# A nanobody interface with an Acinetobacter DNA breaking-rejoining protein

The target was a DNA breaking-rejoining protein from Acinetobacter rudis, or possibly one domain of it.

Target sequence: MKKVFSTICIGIAMLSSNDICAKVIEKQISFNKGSTGSQLNDKLTGYDSIQYTLYAKADQLLSFNITSTNNLAKINIYSPGDRPGSAEALYRDSTSGDIILPKTGAYTIQIYQMRNSARRGGTVKYNLNLSVVDYD

Starting nanobody: EVQLVESGGGLVQPGGSLRLSCAASGRTFIIYALGWFRQAPGQEREFVALIDNSDGSPDYSDSAKGRFTISRDNAKNTVYLQMNSLKPEDTGVYFCAAETIEGPYTDYWGQGTQVTVSS

Co-folded model of the target and the binder:
Amino acid sequence: MKKVFSTICIGIAMLSSNDICAKVIEKQISFNKGSTGSQLNDKLTGYDSIQYTLYAKADQLLSFNITSTNNLAKINIYSPGDRPGSAEALYRDSTSGDIILPKTGAYTIQIYQMRNSARRGGTVKYNLNLSVVDYD
Amino acid sequence: EVQLVESGGGLVQPGGSLRLSCAASGRTFIIYALGWFRQAPGQEREFVALIDNSDGSPDYSDSAKGRFTISRDNAKNTVYLQMNSLKPEDTGVYFCAAETIEGPYTDYWGQGTQVTVSS
């Protein structure tokens, strides 16, 4: 899995930009050969988020479930071509679900924590289970 | 887009009071909550207070409880932070922040207003 870091800064020029900006941690998902699923463990602090990219085909069934410290982690899912923050989502503020995928391409699975904990700089550990299977 | 403009900072003696204002403009209908963070030199930005746009529920940090009151003027998309019993440790730049419906934490921040508490 490759990690790409991007930092989003809004309206701040006082110090180093990375001192006051939420981090968006980008990762790609690939399944082990012969596997249709993945189990991912990581953590989030404050306003940071993790964005997984998952390539999948139209009409496949995506299933997901996340567990986390005090149930604080949440998931948004976006279709190919959409990006977080400005586009409609297939799922918002969710912990589990199933969906027959509408498009072939790269999906974004975004993990973040509830705002009350994020405001306070909280740390949440999570376990994410994903599967993509053909659906007839 | 959302723009945030703060005002009301200044120099005050310990035990004094200040009232900060933050006016939101632009696509204000996307705002879930408005509030305040602060940053002292060499320190990380910390949460102070925030008010929910839907029901007006306030959320305060431990350091703000009992001394600071956040309020909102719904018609003007403006929030106020009344700061009483100010202490030197309250010194810092106070930033208005808007939490929005756009993806998690695509938040907007003002430019900041300086609050200095010094004897």

The site on the target combined three helical arginines (R115, R119 and R120), the tyrosines Y47 and Y112, a loop containing P84 and G85, and the nonpolar residues I10, M14 and I20. Numbering is sequential along each chain and follows no antibody scheme.

All structures and binding outcomes were computational predictions, and none was measured. Each nanobody mutant was compared with its parent, the best design at that point, and its replacements were kept only if it ranked better.

## The arginine patch and the CDR3 loop

The first mutant changed E to Q at position 99, in the binder's CDR3. The glutamate had formed salt bridges with target R115 and R119 and a hydrogen bond to target Y47. Computed binding went down sharply, and no reliable complex was predicted. Glutamine is similar in size but neutral, so the negative charge was probably important.

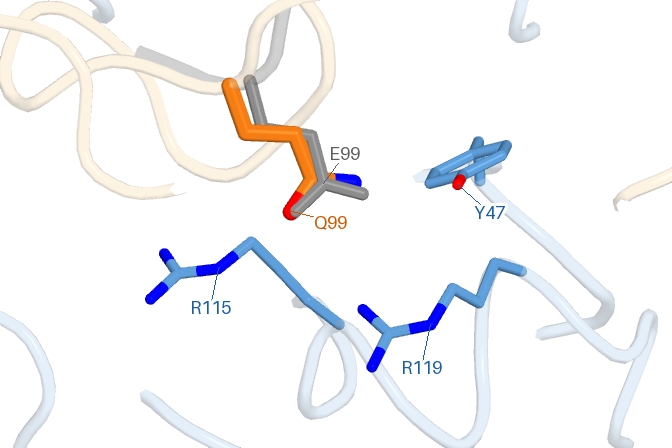
E to Q at binder position 99, with the old side chain in gray, the new one in orange, and target Y47, R115 and R119 in blue. Only one of the repeated predictions is pictured each time, with dashes for its possible hydrogen bonds; only those that persist from model to model count as bonds in the text.

Next, D to N at position 59 was paired with E to N at position 102. Binder D59, in CDR2, had formed salt bridges with target R119 and R120, while E102 had grazed target G85. The ranking was essentially unchanged. Both asparagines made only faint contacts, but the binder shifted, and its R45 and F95 gained interactions with target I20. These may have offset the lost bridges.

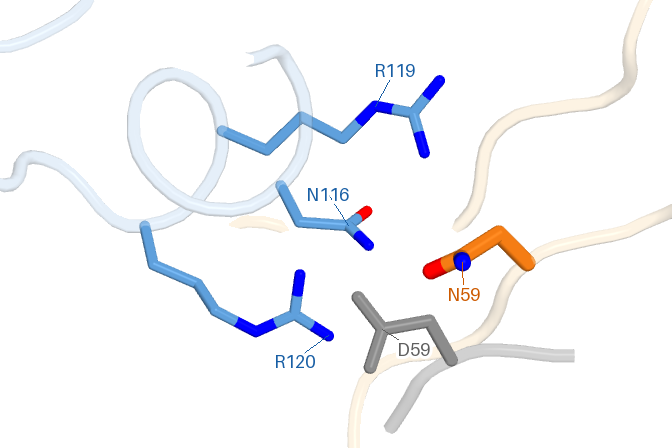
D to N at binder position 59, beside target N116, R119 and R120.

Another mutant combined T to D at position 100 with T to V at position 106. Binder T100 had made a backbone hydrogen bond to target R115, and T106 had brushed target I10. This mutant ranked better and became the parent. The binder moved, its D100 kept the backbone bond, and V106 had no consistent partner. The contacts did not explain the gain, although extra negative charge near the arginines may have helped.

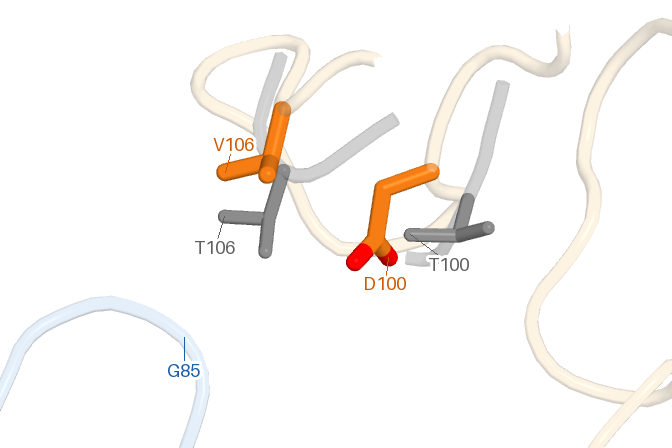
T to D at binder position 100 and T to V at position 106, with target G85.

D to Y at position 59 came with G to L at position 103. The aspartate had paired with target R119 and R120, whereas the glycine had no regular contact. The mutant ranked far worse and could not be placed on the target with confidence. A bulky neutral ring may have fitted poorly beside the arginines, but neither replacement was tested alone.

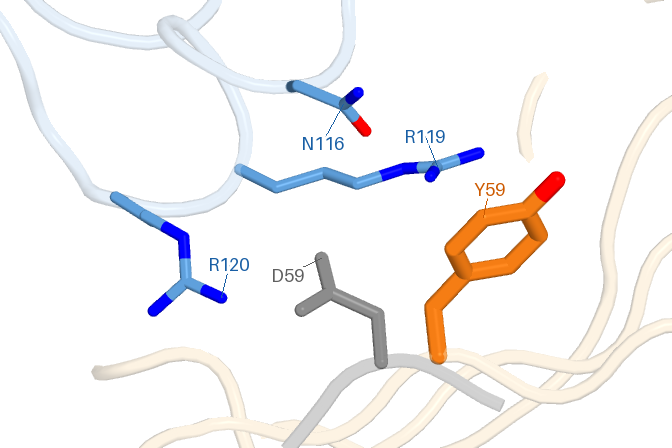
D to Y at binder position 59, near target N116, R119 and R120.

D to N at position 59 then returned, accompanied by E to D at position 102. In the parent, D59 bridged target R119 and R120, and E102 lay at the fringe of target G85 and R92. Computed binding went down. Binder N59 hydrogen-bonded to target N116 and R120, while D102 gained a salt bridge to target R92 and contacts with N76 and G85. These apparently did not make up for the original bridges and for lost packing against target Q110 and I20.

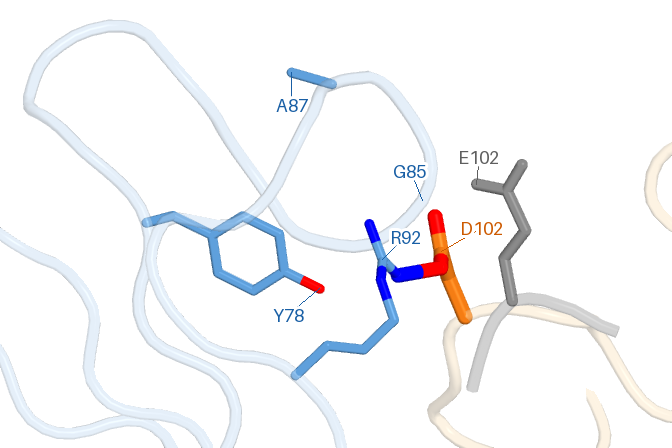
E to D at binder position 102, among target Y78, G85, A87 and R92.

## Around target R115, R119 and Y47

In CDR1, Y to W at position 32 was combined with A to K at position 33. The tyrosine had rested against target R115, and the alanine had just reached target R119. The result ranked far below the parent, with no dependable binding geometry. The arginines may have repelled the lysine, or the larger ring may have crowded the site.

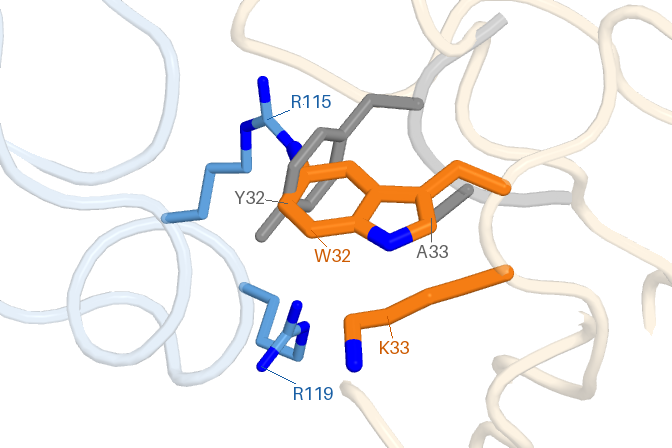
Y to W at binder position 32 and A to K at position 33, with target R115 and R119.

The following mutant carried L to E at position 50 and E to W at position 99. Binder L50 had leaned on target R119, and E99 had engaged target Y47, R115 and R119. Computed binding fell steeply, and no convincing complex emerged. Losing binder E99 was a likely cause, and an acid at position 50 evidently could not rescue this combination.

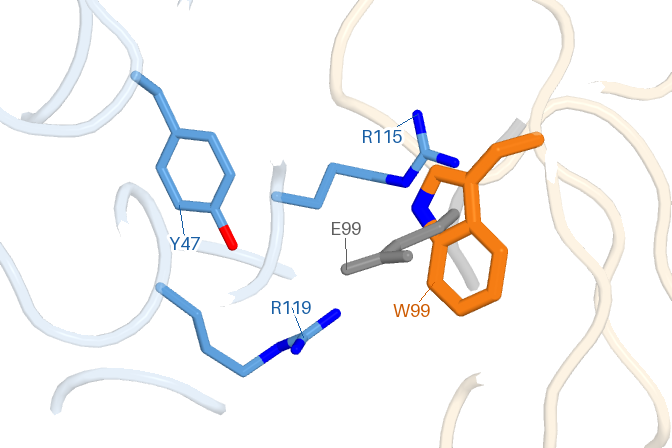
E to W at binder position 99, facing target Y47, R115 and R119.

A single replacement, D to G at position 59, removed the side chain that had paired with target R119 and R120. This mutant ranked far worse, and its placement was uncertain. Besides removing the charge, glycine may have made the local backbone too flexible.

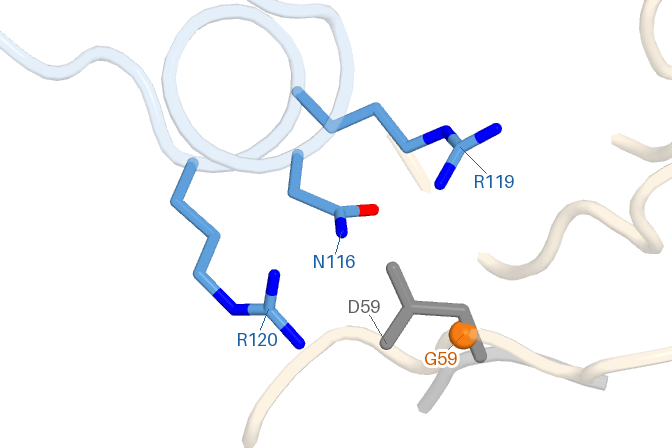
D to G at binder position 59, with target N116, R119 and R120.

Y to L at position 105 was tried with D to G at position 107. The tyrosine had lain against target Y47, Y112, M114 and R115, and the aspartate against target Y47. Computed binding held roughly level, so the parent stayed. Binder L105 only skimmed target A22 and Y47, and G107 had no lasting contact. A shift gave binder G103 a backbone hydrogen bond to target R115, which perhaps compensated for the reduced packing.

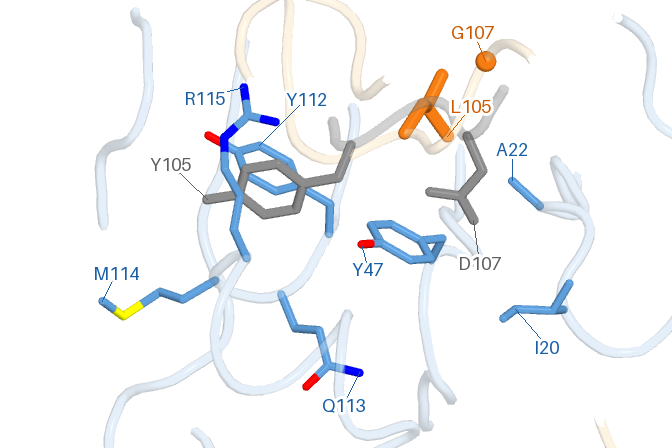
Y to L at binder position 105 and D to G at position 107, with target residues including A22, Y47, Y112 and R115.

E to D at position 99 shortened the acid that had contacted target Y47, R115 and R119 by one methylene group. The ranking dropped a long way, and no trustworthy complex was found. Taken with the glutamine mutant, this suggested that the position needed both negative charge and the reach of glutamate.

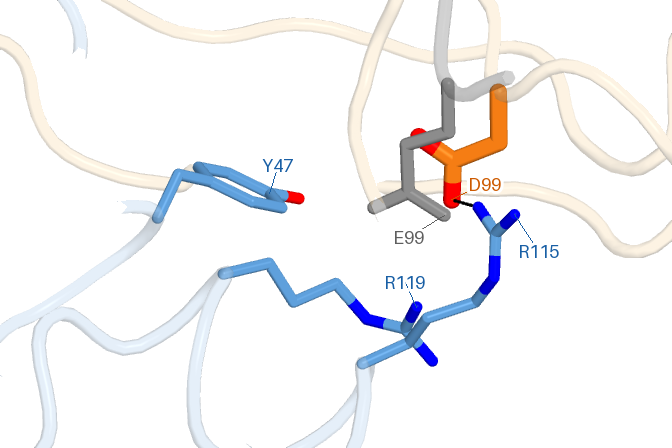
E to D at binder position 99, beside target Y47, R115 and R119.

## The target's G85 loop and the arginine rim

E to Y at position 102 was joined by G to L at position 103. The glutamate had made glancing contact with target G85 and R92, and the glycine had no steady partner. Computed binding went up, and both replacements passed into the parent. In a shifted arrangement, binder Y102 lay along target G85, S86, A87 and R92, while binder L103 covered target P84 and G85. Broader packing over this loop probably helped, though the credit could not be divided.

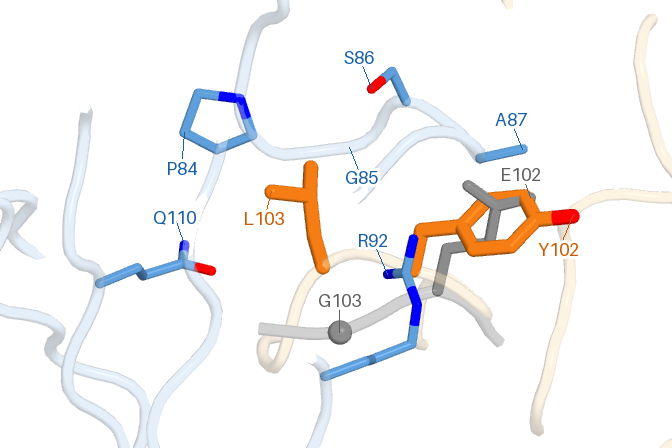
E to Y at binder position 102 and G to L at position 103, with target P84 to A87, R92 and Q110.

On this parent, D to A at position 59 again altered the partner of target R119 and R120. The mutant ranked worse. Alanine scarcely reached target R119, and binder I101 lost its backbone hydrogen bond to target R115. Binder D52 formed a salt bridge with target R119, which seemed only a partial substitute.

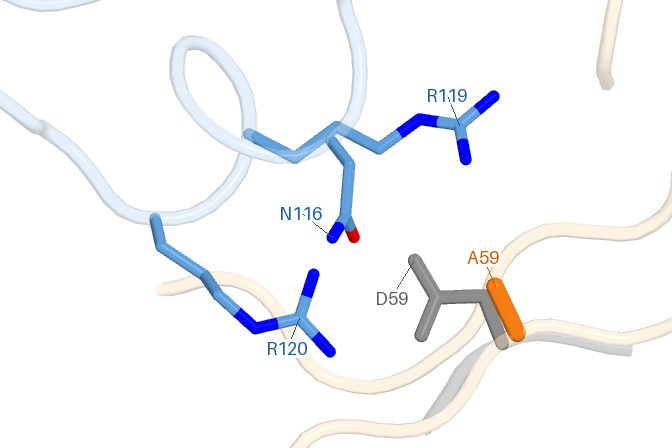
D to A at binder position 59, near target N116, R119 and R120.

Y to F at position 32 removed the hydroxyl from a ring that had sat against target R115. The two designs ranked about equally, and tyrosine was retained. Phenylalanine made the same contact, suggesting that the hydroxyl contributed little.

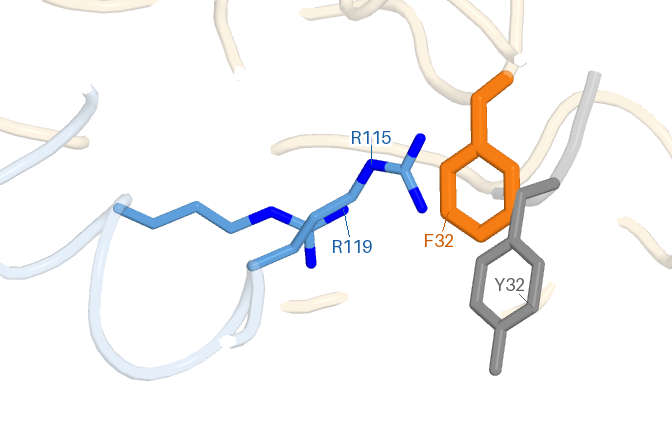
Y to F at binder position 32, with target R115 and R119.

## CDR3 and the target's nonpolar surfaces

D to V at position 107 replaced a residue that had no persistent target contact in the current parent. The mutant ranked better and was carried forward. Valine settled against target Y47, whose ring probably suited a nonpolar neighbor. The binder also moved, bringing its P104 onto target R115 and its Y105 onto target S49 and Q110, while its Y102 drew back from target G85 and A87. Part of the gain may therefore have been indirect.

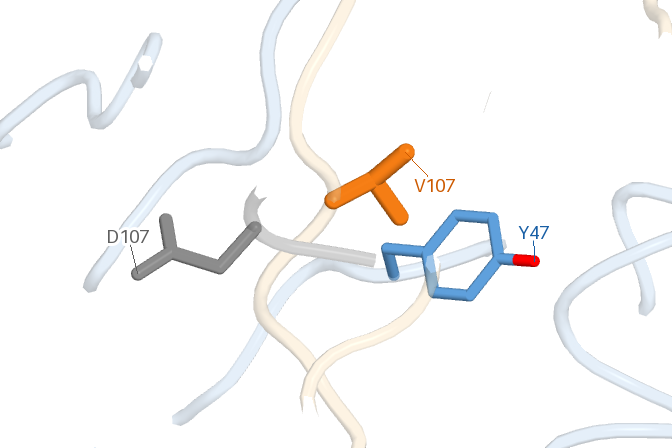
D to V at binder position 107, beside target Y47.

Y to E at position 102 was then coupled with L to P at position 103. The tyrosine had only lightly met target N76, G85 and R92, while the leucine had covered target P84 and G85. Computed binding went far down. Binder E102 formed a salt bridge with target R92 and P103 met target Y112, but binder E99 and P104 lost packing against target R115. A second consecutive proline may have distorted CDR3, although its effect was not isolated.

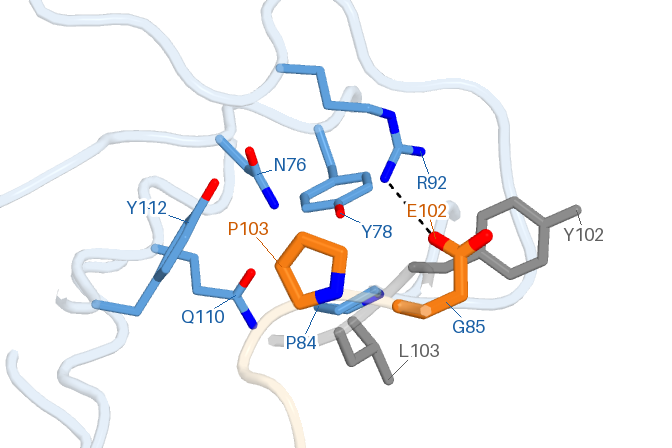
Y to E at binder position 102 and L to P at position 103, with target residues including P84, G85, R92 and Y112.

D to G at position 100 was made together with V to P at position 107. The aspartate had made a backbone hydrogen bond to target R115, and the valine had rested on target Y47. This pair ranked worse. Both contacts survived, but the binder shifted, its I101 lost the bond to target R115, and its L103 left target P84 and G85. Glycine and proline both alter backbone preferences, so either could have disturbed neighboring residues.

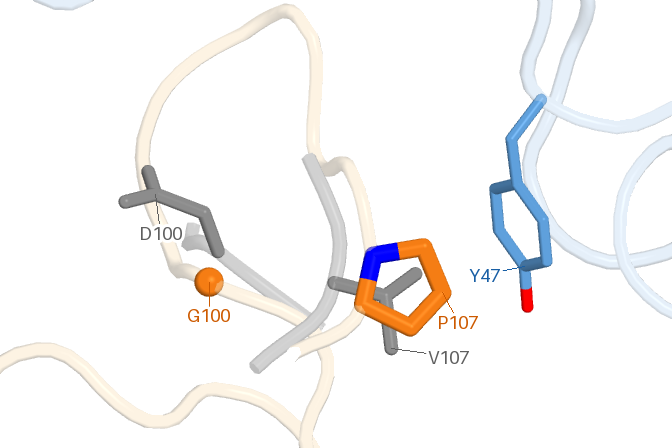
D to G at binder position 100 and V to P at position 107, with target Y47.

Y to G at position 108 removed a ring that had pressed against target I10. A large fall in computed binding followed. Glycine hardly reached that isoleucine, and despite some new contacts elsewhere, binder Y32 lost its packing against target R115, as did binder Y105 against target S49 and Q110. The tyrosine may thus have supported the loop's shape as well as touching the target.

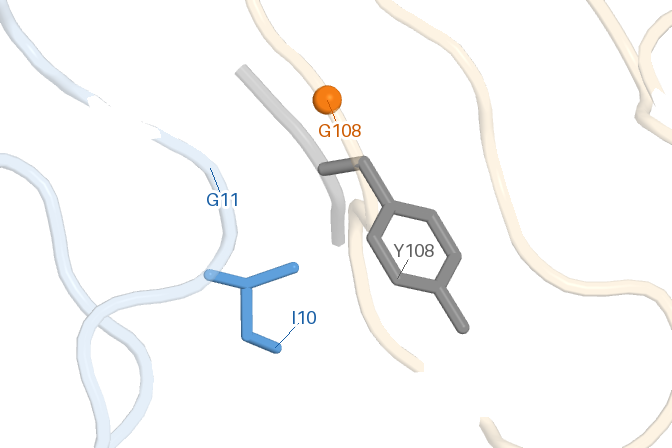
Y to G at binder position 108, near target I10 and G11.

## The interface as a whole

The best design ranked far better than the starting nanobody, and its interface was predicted with confidence. It carried T to D at position 100, E to Y at position 102, G to L at position 103, T to V at position 106 and D to V at position 107.

Final nanobody: EVQLVESGGGLVQPGGSLRLSCAASGRTFIIYALGWFRQAPGQEREFVALIDNSDGSPDYSDSAKGRFTISRDNAKNTVYLQMNSLKPEDTGVYFCAAEDIYLPYVVYWGQGTQVTVSS

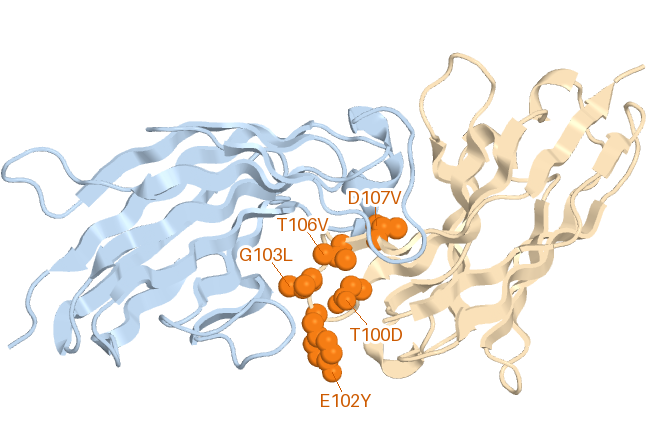
The final complex, with the target in pale blue, the binder in pale orange, and side chains that differ from the start as orange spheres.

The predictions favored a binder that met the target's arginines with well-placed acids. Glutamate at position 99, facing target R115 and R119, tolerated neither neutralization nor shortening. Aspartate was preferred at position 59, facing target R119 and R120, although asparagine was accepted in one combination. Around target R115, the favored design placed an aromatic ring at position 32 and backbone hydrogen bonds from positions 100 and 101.

Beyond this charged center, the predictions favored nonpolar packing: binder L103, introduced with Y102, against target P84 and G85, binder V107 against target Y47, and binder Y108 against target I10. They disfavored glycine at binder positions 59 and 108. On the weaker evidence of paired replacements, they also argued against added prolines in CDR3 and against extra bulk or positive charge in CDR1 beside the arginines.